# A minibinder against a Streptomyces GNAT family N-acetyltransferase

The target was a GNAT family N-acetyltransferase from Streptomyces.

Target sequence: MHDPEIRRRRDDDLKACVEALATVYEADRYPARWPDDPAGWLTPEGLLGAWAAWDGAHVLGHVALTGTGYAMAAQVGLPSDELTSVSRLFATASARRRGVATALLATAVAAATADGLRPVLEVEDGGVAAVRLYERAGWRLVSSREGDWTTADGRTALLHTYLAPAGGTR

Starting binder: SGEEEMLEAYEAFLRSLAREIGRENNESEAEAVVDFLARSDFTEEEKRRLISAVLEEYLKALPR

Predicted structure:
């Protein structure tokens, strides 16, 4: 079995990415609510780039970079034009324990660093495994806040903002 | 103190951000920044201070 190939997402990759997202939704309830337009959800406004991990014709995981709004910039304490937001990061159950999510995150960070941008992300509290992924990659917890929705287990959503380690930026 | 100096630096940064938002006449982003501050871990006194700073600079920077 070969290692998964990670490459830049093309428009004709979107169907396979949506199929992968559907399996993640069934397994993990990510995203919290299934989007009315899944392909559009994977192509949010301000998209700078997206990557998928492949095993043959099947997508094992996905990541995107977008521009960063002023509210996130306020949380981080850096100008929005120096930041990029990591979003739509997921890996399928079959990709678990193969390091796919870590490799996708590293790919996004490398792309951001090449553009002189520092990645940020906001993630719903997903338990110890999600926290360990970001911390192992050297990300710093910047802030936490309550969301305005209720999780599947009846609790108010809790969101964490992480900032990537400083790279070789100027 | 070191805590006060850091808060002053953050406030200055937020004022600069609020001026950009005001020049863009972007009420929804101003609201998002205020909402973040209101829900943050800052003390209530710090929240009032920072939110007031943001609103002051935003309003001053609005066109006309």
């Amino acid at each position: 079995m070969h290692d998964p190939e990670i490459r830049r997402r093309r428009d004709d990759d979107l169907k396979a990415c949506v199929e992968a997202l559907a399996t993640v939704y069934e397994a993990d309830r990510y995203p919290a609510r299934w989007p009315d337009d899944p392909a559009g959800w994977l192509t949010p406004e301000g998209l700078l780039g997206a990557w998928a991990a492949w095993d043959g014709a099947h997508v094992l995981g996905h990541v995107a970079l977008t521009g960063t709004g002023y509210a996130m910039a306020a949380q981080v304490g850096l100008p929005s034009d120096e930041l990029t937001s990591v979003s739509r990061l997921f890996a399928t159950a079959s990709a678990r324990r193969r390091g796919v999510a870590t490799a996708l995150l590293a790919t996004a960070v490398a792309a951001a660093t090449a553009d002189g941008l520092r990645p940020v992300l906001e993630v719903e509290d997903g338990g110890v495994a999600a926290v360990r992924l970001y911390e192992r990659a050297g990300w710093r917890l910047v802030s936490s806040r309550e969301g305005d929705w209720t999780t599947a287990d009846g609790r108010t959503a809790l969101l964490h903002t992480y900032l990537a380690p400083a790279g070789g930026t100027r | 103190s070191g805590e006060e100096e850091m808060l002053e630096a953050y406030e200055a940064f937020l004022r600069s951000l609020a001026r950009e938002i005001g020049r863009e006449n972007n009420e929804s982003e101003a609201e998002a920044v205020v909402d973040f501050l209101a829900r943050s871990d800052f003390t209530e006194e710090e929240k009032r201070r920072l939110i007031s700073a943001v609103l002051e600079e935003y309003l001053k920077a609005l066109p006309r």

All structures and binding outcomes were computed predictions, not measurements.

## The helices facing target Y70 and A74

The first mutant carried L14->V, E29->F and A32->V. Binder L14 had rested on target A74, and A32 had grazed target A71, while E29 had leaned on target Y70 and hydrogen-bonded to the backbone of Y70 and A71. The mutations were predicted to render the binder less potent than its parent, the best design so far. No reliable binding pose emerged, perhaps partly because phenylalanine cannot replace glutamate's hydrogen bonds.

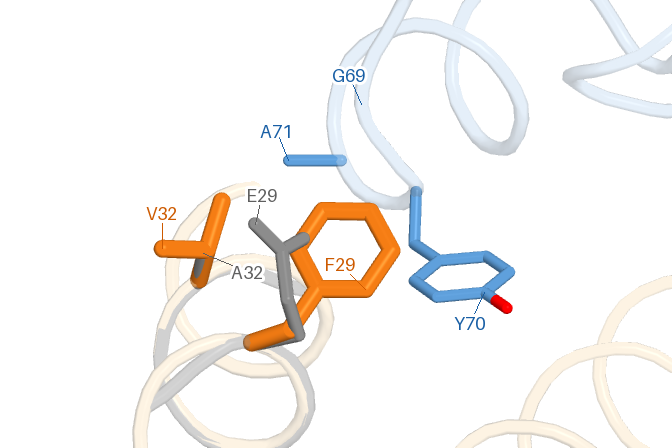
E29->F and A32->V, overlaid on the parent's pose near target G69, Y70 and A71, with old side chains gray, new ones orange and target residues blue. These views use one predicted model apiece and draw its polar contacts as dashes; only those that persist from model to model count as bonds in the text.

The next mutant combined F13->M, L17->N and R39->S. Binder F13 had nestled against target A73, G77, L78 and P79, and L17 against target Y70 and A74. Binder R39 had hydrogen-bonded to the backbone of target E146, close to target R145. In predicted binding, the advantage went to the parent. The mutant's placement was uncertain, but shrinking two hydrophobic side chains plausibly cost packing.

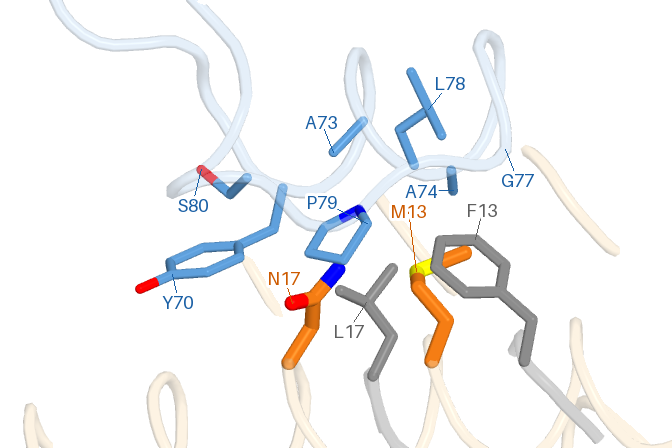
F13->M and L17->N beside target Y70, A73, A74 and G77 to S80.

F13->L, E24->M and F36->Y changed the same ring at binder position 13, a glutamate hydrogen-bonded to target Y70, and a phenylalanine lying on target A74 and Q75. With these mutations, the modelled complex seemed more loosely bound. Its contacts were unresolved, though the lost ring or the lost hydrogen bond could have been responsible.

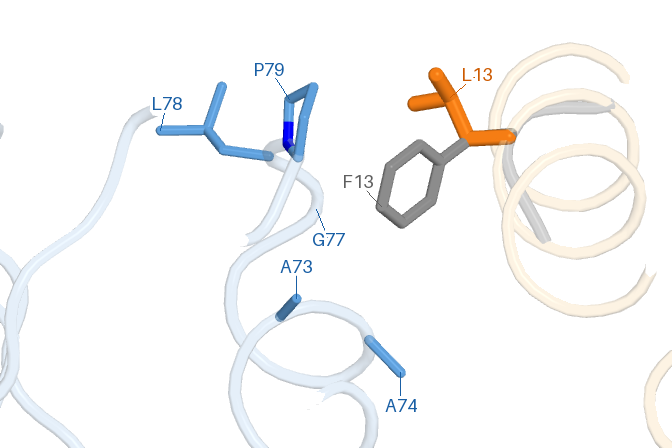
F13->L, overlaid on the parent's pose near target A73, A74 and G77 to P79.

E29->Y, A32->S and F36->Q altered the binder's second helix where it had met target Y70, A71, A74 and Q75. When they were put into the binder, predicted affinity fell. No dependable pose was found. Tyrosine may have been too bulky for the glutamate's place, and glutamine may have packed less well than a ring.

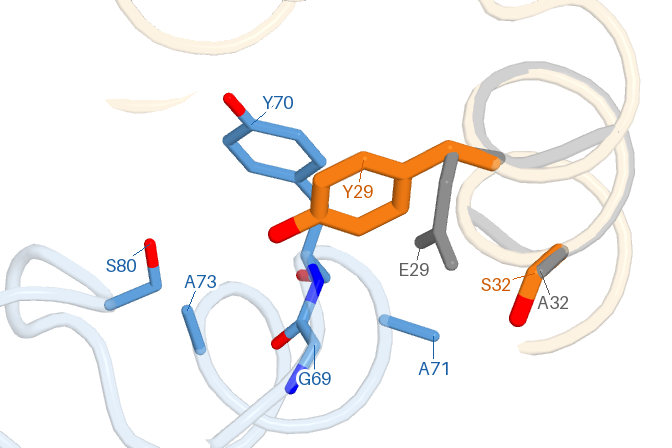
E29->Y and A32->S, overlaid on the parent's pose near target G69, Y70 and A71.

L14->V, I21->V and F36->P replaced binder residues that had touched target A74, Y70 and the A74–Q75 pair, respectively. They rendered the binder less potent in the prediction and left its position unclear. Proline lacks the amide hydrogen that helices rely on, so it may have distorted the second helix, while both valines offered less reach.

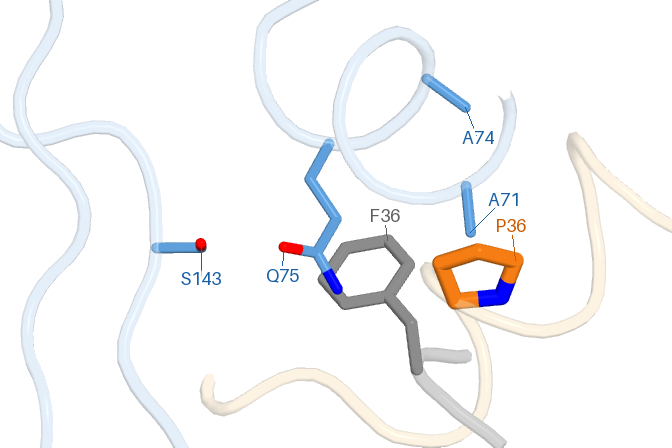
F36->P beside target A71, A74, Q75 and S143.

Y10->M, L17->Y and E24->F all fell on the binder's first helix. Y10 had hydrogen-bonded to the backbone of target A74, and E24 to target Y70, while L17 had touched both target residues. Against this mutant, the parent held the advantage in computed binding. No convincing arrangement emerged, possibly because two hydrogen-bonding groups were removed as a large ring arrived between them.

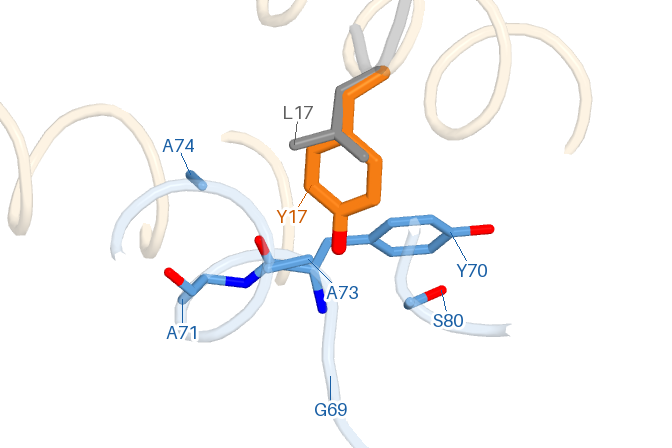
L17->Y, overlaid on the parent's pose near target Y70, A73, A74 and S80.

## Binder position 17 and its neighbours

L17->Q, on its own, replaced the leucine resting on target Y70 and A74. With it, the modelled complex seemed more loosely bound. The glutamine could not be placed reliably, but an amide that sheds water without finding a partner is costly, which may have mattered in this parent.

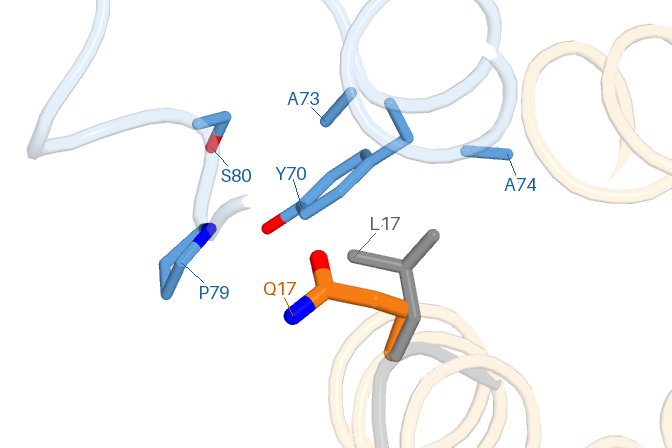
L17->Q, overlaid on the parent's pose near target Y70, A74, P79 and S80.

L17->F, E29->Q and R39->E changed that leucine, the glutamate bonded to the backbone of target Y70 and A71, and the arginine near target R145 and E146. Once they were introduced, predicted affinity fell. The pose was uncertain. Any attraction between binder E39 and target R145 was apparently too little to offset the other effects.

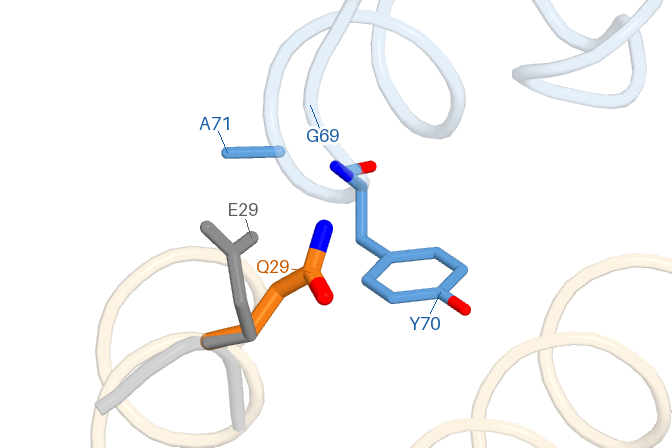
E29->Q, overlaid on the parent's pose near target G69, Y70 and A71.

L17->M, I21->V and F36->A exchanged binder side chains that together had covered target Y70, A74 and Q75. The set was predicted to render the binder less potent. No trustworthy contacts were obtained, although valine and alanine presumably left less nonpolar surface to bury.

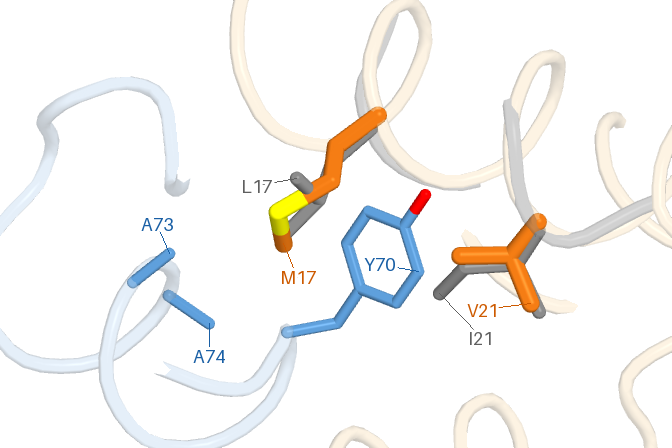
L17->M and I21->V, overlaid on the parent's pose near target Y70, A73 and A74.

F13->I, L17->M and V33->I replaced the ring against target A73 and G77 to P79, along with two side chains on target Y70 and A74. The predicted binding comparison favored the parent, still the starting design. The mutant had no well-defined pose. Since all three positions stayed hydrophobic, shape probably mattered as well.

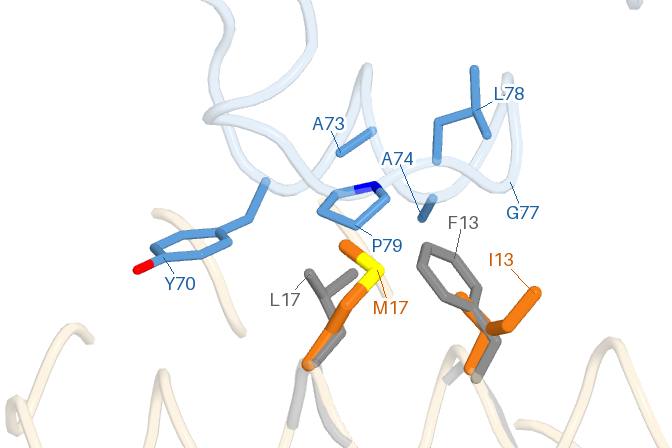
F13->I and L17->M, overlaid on the parent's pose near target Y70, A73, A74 and G77 to P79.

## The flanks at target Q75 and S80

E31->L, F36->Y and F42->Y came next. Binder F36 had lain on target A74 and Q75, whereas E31 and F42 had made no lasting contact with the target. With these mutations, the modelled complex seemed far more tightly bound, and the mutant became the parent.

Binder Y36 kept the same partners, and L31 and Y42 stayed off the interface. A close approach between two positive charges, binder R39 and target R145, disappeared, which may have helped. The contacts hardly explained so large a gain, and a steadier binder fold was another possibility. No single mutation could be credited, and F36->Y had already appeared in a losing combination.

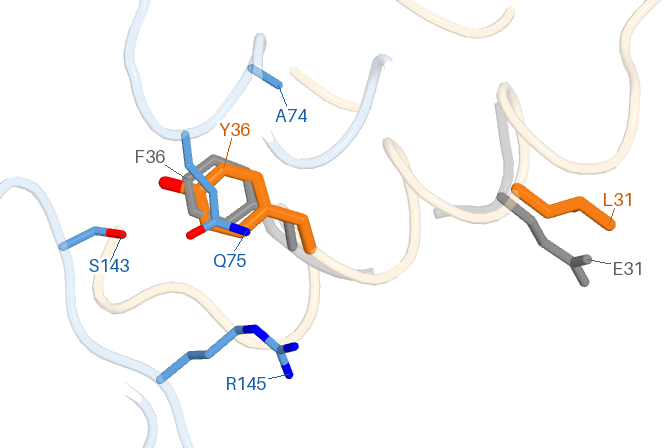
F36->Y and E31->L with target A74, Q75, S143 and R145.

L17->Q was then made in this parent, where the leucine still touched target Y70 and A74. When it was put in, predicted affinity rose, and the mutation was carried forward. Binder Q17 lay against target Y70 and P79 and hydrogen-bonded to the backbone of target S80. The same mutation had hurt the starting design, so the three intervening changes probably favored a pose in which the amide could find a partner.

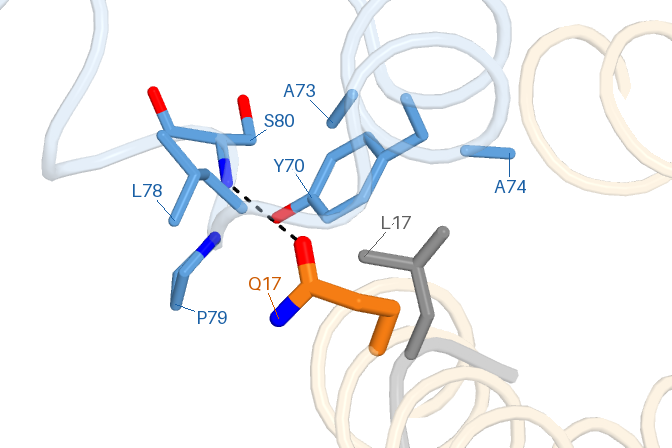
L17->Q among target Y70, A73, A74 and L78 to S80.

## Target Y70 and the G77–P79 loop

E24->Q, E29->A and V33->I changed three binder residues surrounding target Y70. E24 had also hydrogen-bonded to that tyrosine, and E29 to its backbone. The mutations were predicted to render the binder far less potent. No reliable pose remained. Alanine could not keep the backbone bond, a likely cost, though the other changes may have contributed.

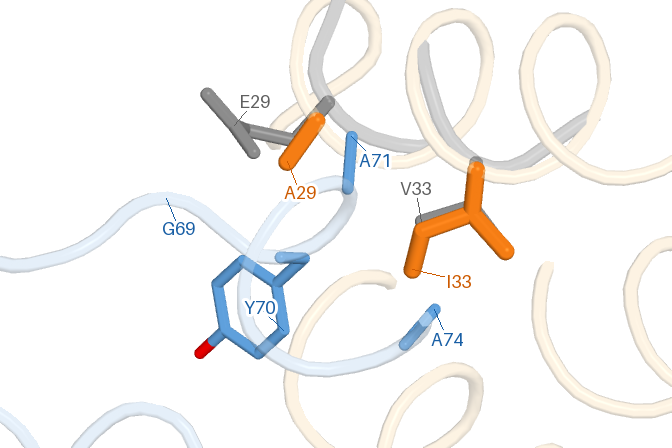
E29->A and V33->I, overlaid on the parent's pose near target G69, Y70, A71 and A74.

L14->F, E24->L and E29->D replaced the same two glutamates and a leucine that now only brushed target A74. In predicted binding, the parent had a large advantage. The new contacts were unclear, but leucine's side chain cannot hydrogen-bond, and aspartate, despite keeping the charge, may have fallen short of the target backbone.

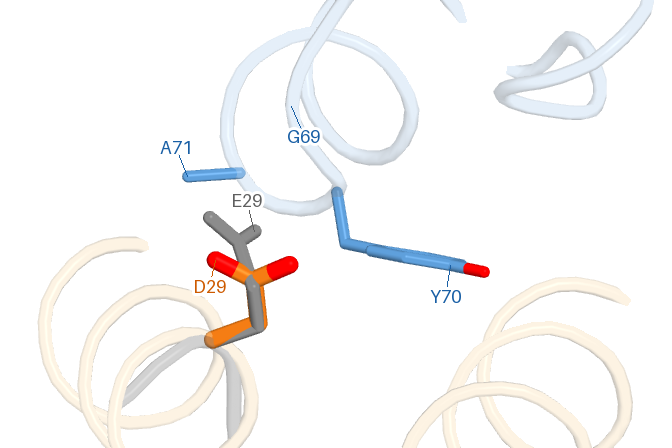
E29->D, overlaid on the parent's pose near target G69, Y70 and A71.

F13->Y added just a hydroxyl to the ring seated against target A73, G77, L78 and P79. With it, the modelled complex seemed far more loosely bound. Binder Y13 hydrogen-bonded to the backbone of target A73, A74 and L78 and lay on A74, G77 and L78, but no longer on P79. Binder Q17 also lost target P79 and S80, bonding to the backbone of target Y70 instead. The new hydrogen bonds apparently did not repay the cost of burying a hydroxyl and rearranging the nearby contacts.

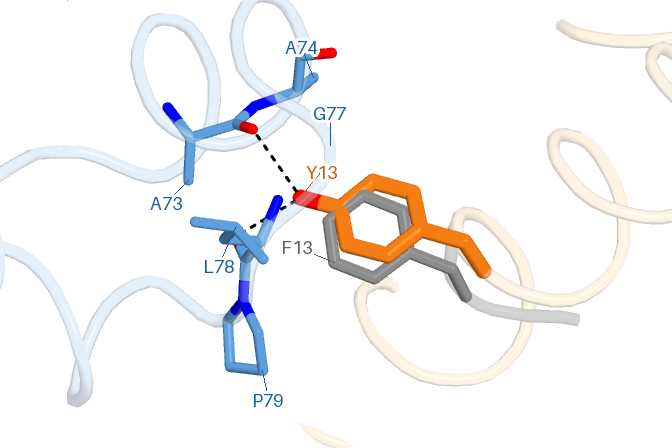
F13->Y against target A73, A74 and G77 to P79.

L14->W, I21->V and E29->K altered the binder's light contact with target A74 and two of its residues on target Y70. When they were introduced, predicted affinity fell sharply. The binder could not be placed with confidence. Lysine cannot accept hydrogen bonds as glutamate does, and the larger tryptophan or shorter valine may also have spoiled the fit.

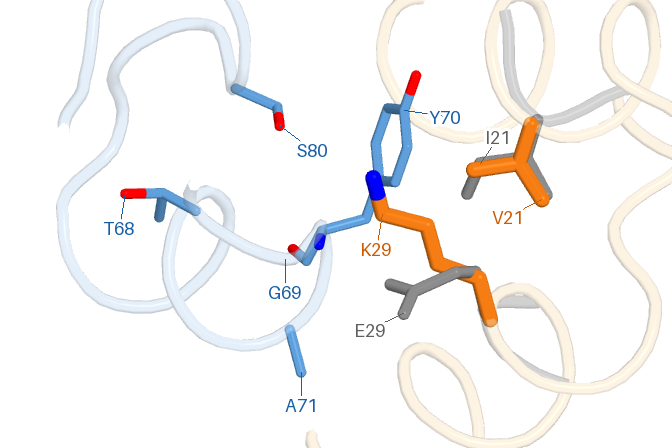
E29->K and I21->V, overlaid on the parent's pose near target T68 to A71 and S80.

## The periphery of the interface

A9->E, A30->V and R39->S changed binder residues that had no persistent target contact in the parent. They were predicted to render the binder more potent, and all three were kept. The new residues made no steady contact either, so the interface offered no explanation. An indirect effect on the binder's fold or overall charge was possible, but could not be assigned to any one mutation.

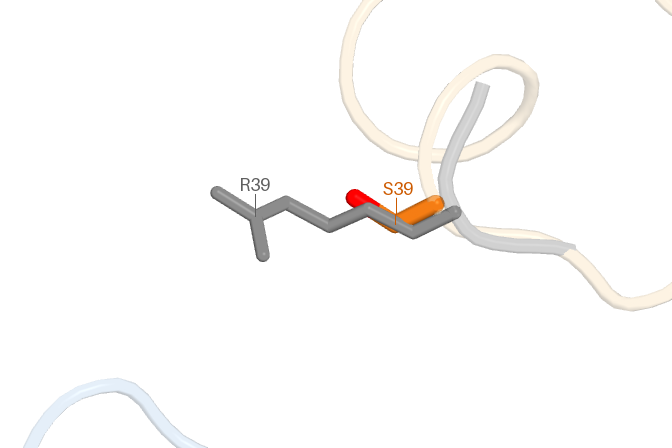
R39->S, with no target residue near enough to be drawn.

## The interface as a whole

This last mutant was the best design, with a confidently modelled interface and far better predicted binding than the start. It carried A9->E, L17->Q, A30->V, E31->L, F36->Y, R39->S and F42->Y.

Final binder: SGEEEMLEEYEAFLRSQAREIGRENNESEVLAVVDYLASSDYTEEEKRRLISAVLEEYLKALPR

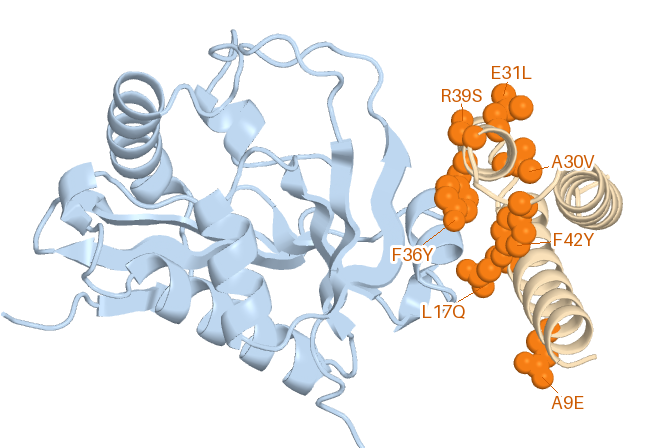
The final complex, with the target pale blue, the binder pale orange and side chains that differ from the start as orange spheres.

The predictions favored a binder that surrounded target Y70 with Q17, E20, I21, E24, E29 and V33, with the glutamates at 24 and 29 supplying hydrogen bonds. Binder Y10 bonded to the backbone of target A74, while nonpolar L14 and an aromatic ring at 36 covered that alanine. Most of these positions changed only in combination, and E20 never changed, so their individual requirements remained inferences.

The clearest preferences were for phenylalanine at binder position 13, against the target's G77–P79 loop, and for glutamine at 17, reaching the backbone of target S80, though only after L31, Y36 and Y42 were in place. The predictions disfavored a hydroxyl on the ring at 13, along with every combination that replaced E24 or E29, shortened I21 or removed the ring at 36. They favored preserving that core while varying residues outside the contact surface.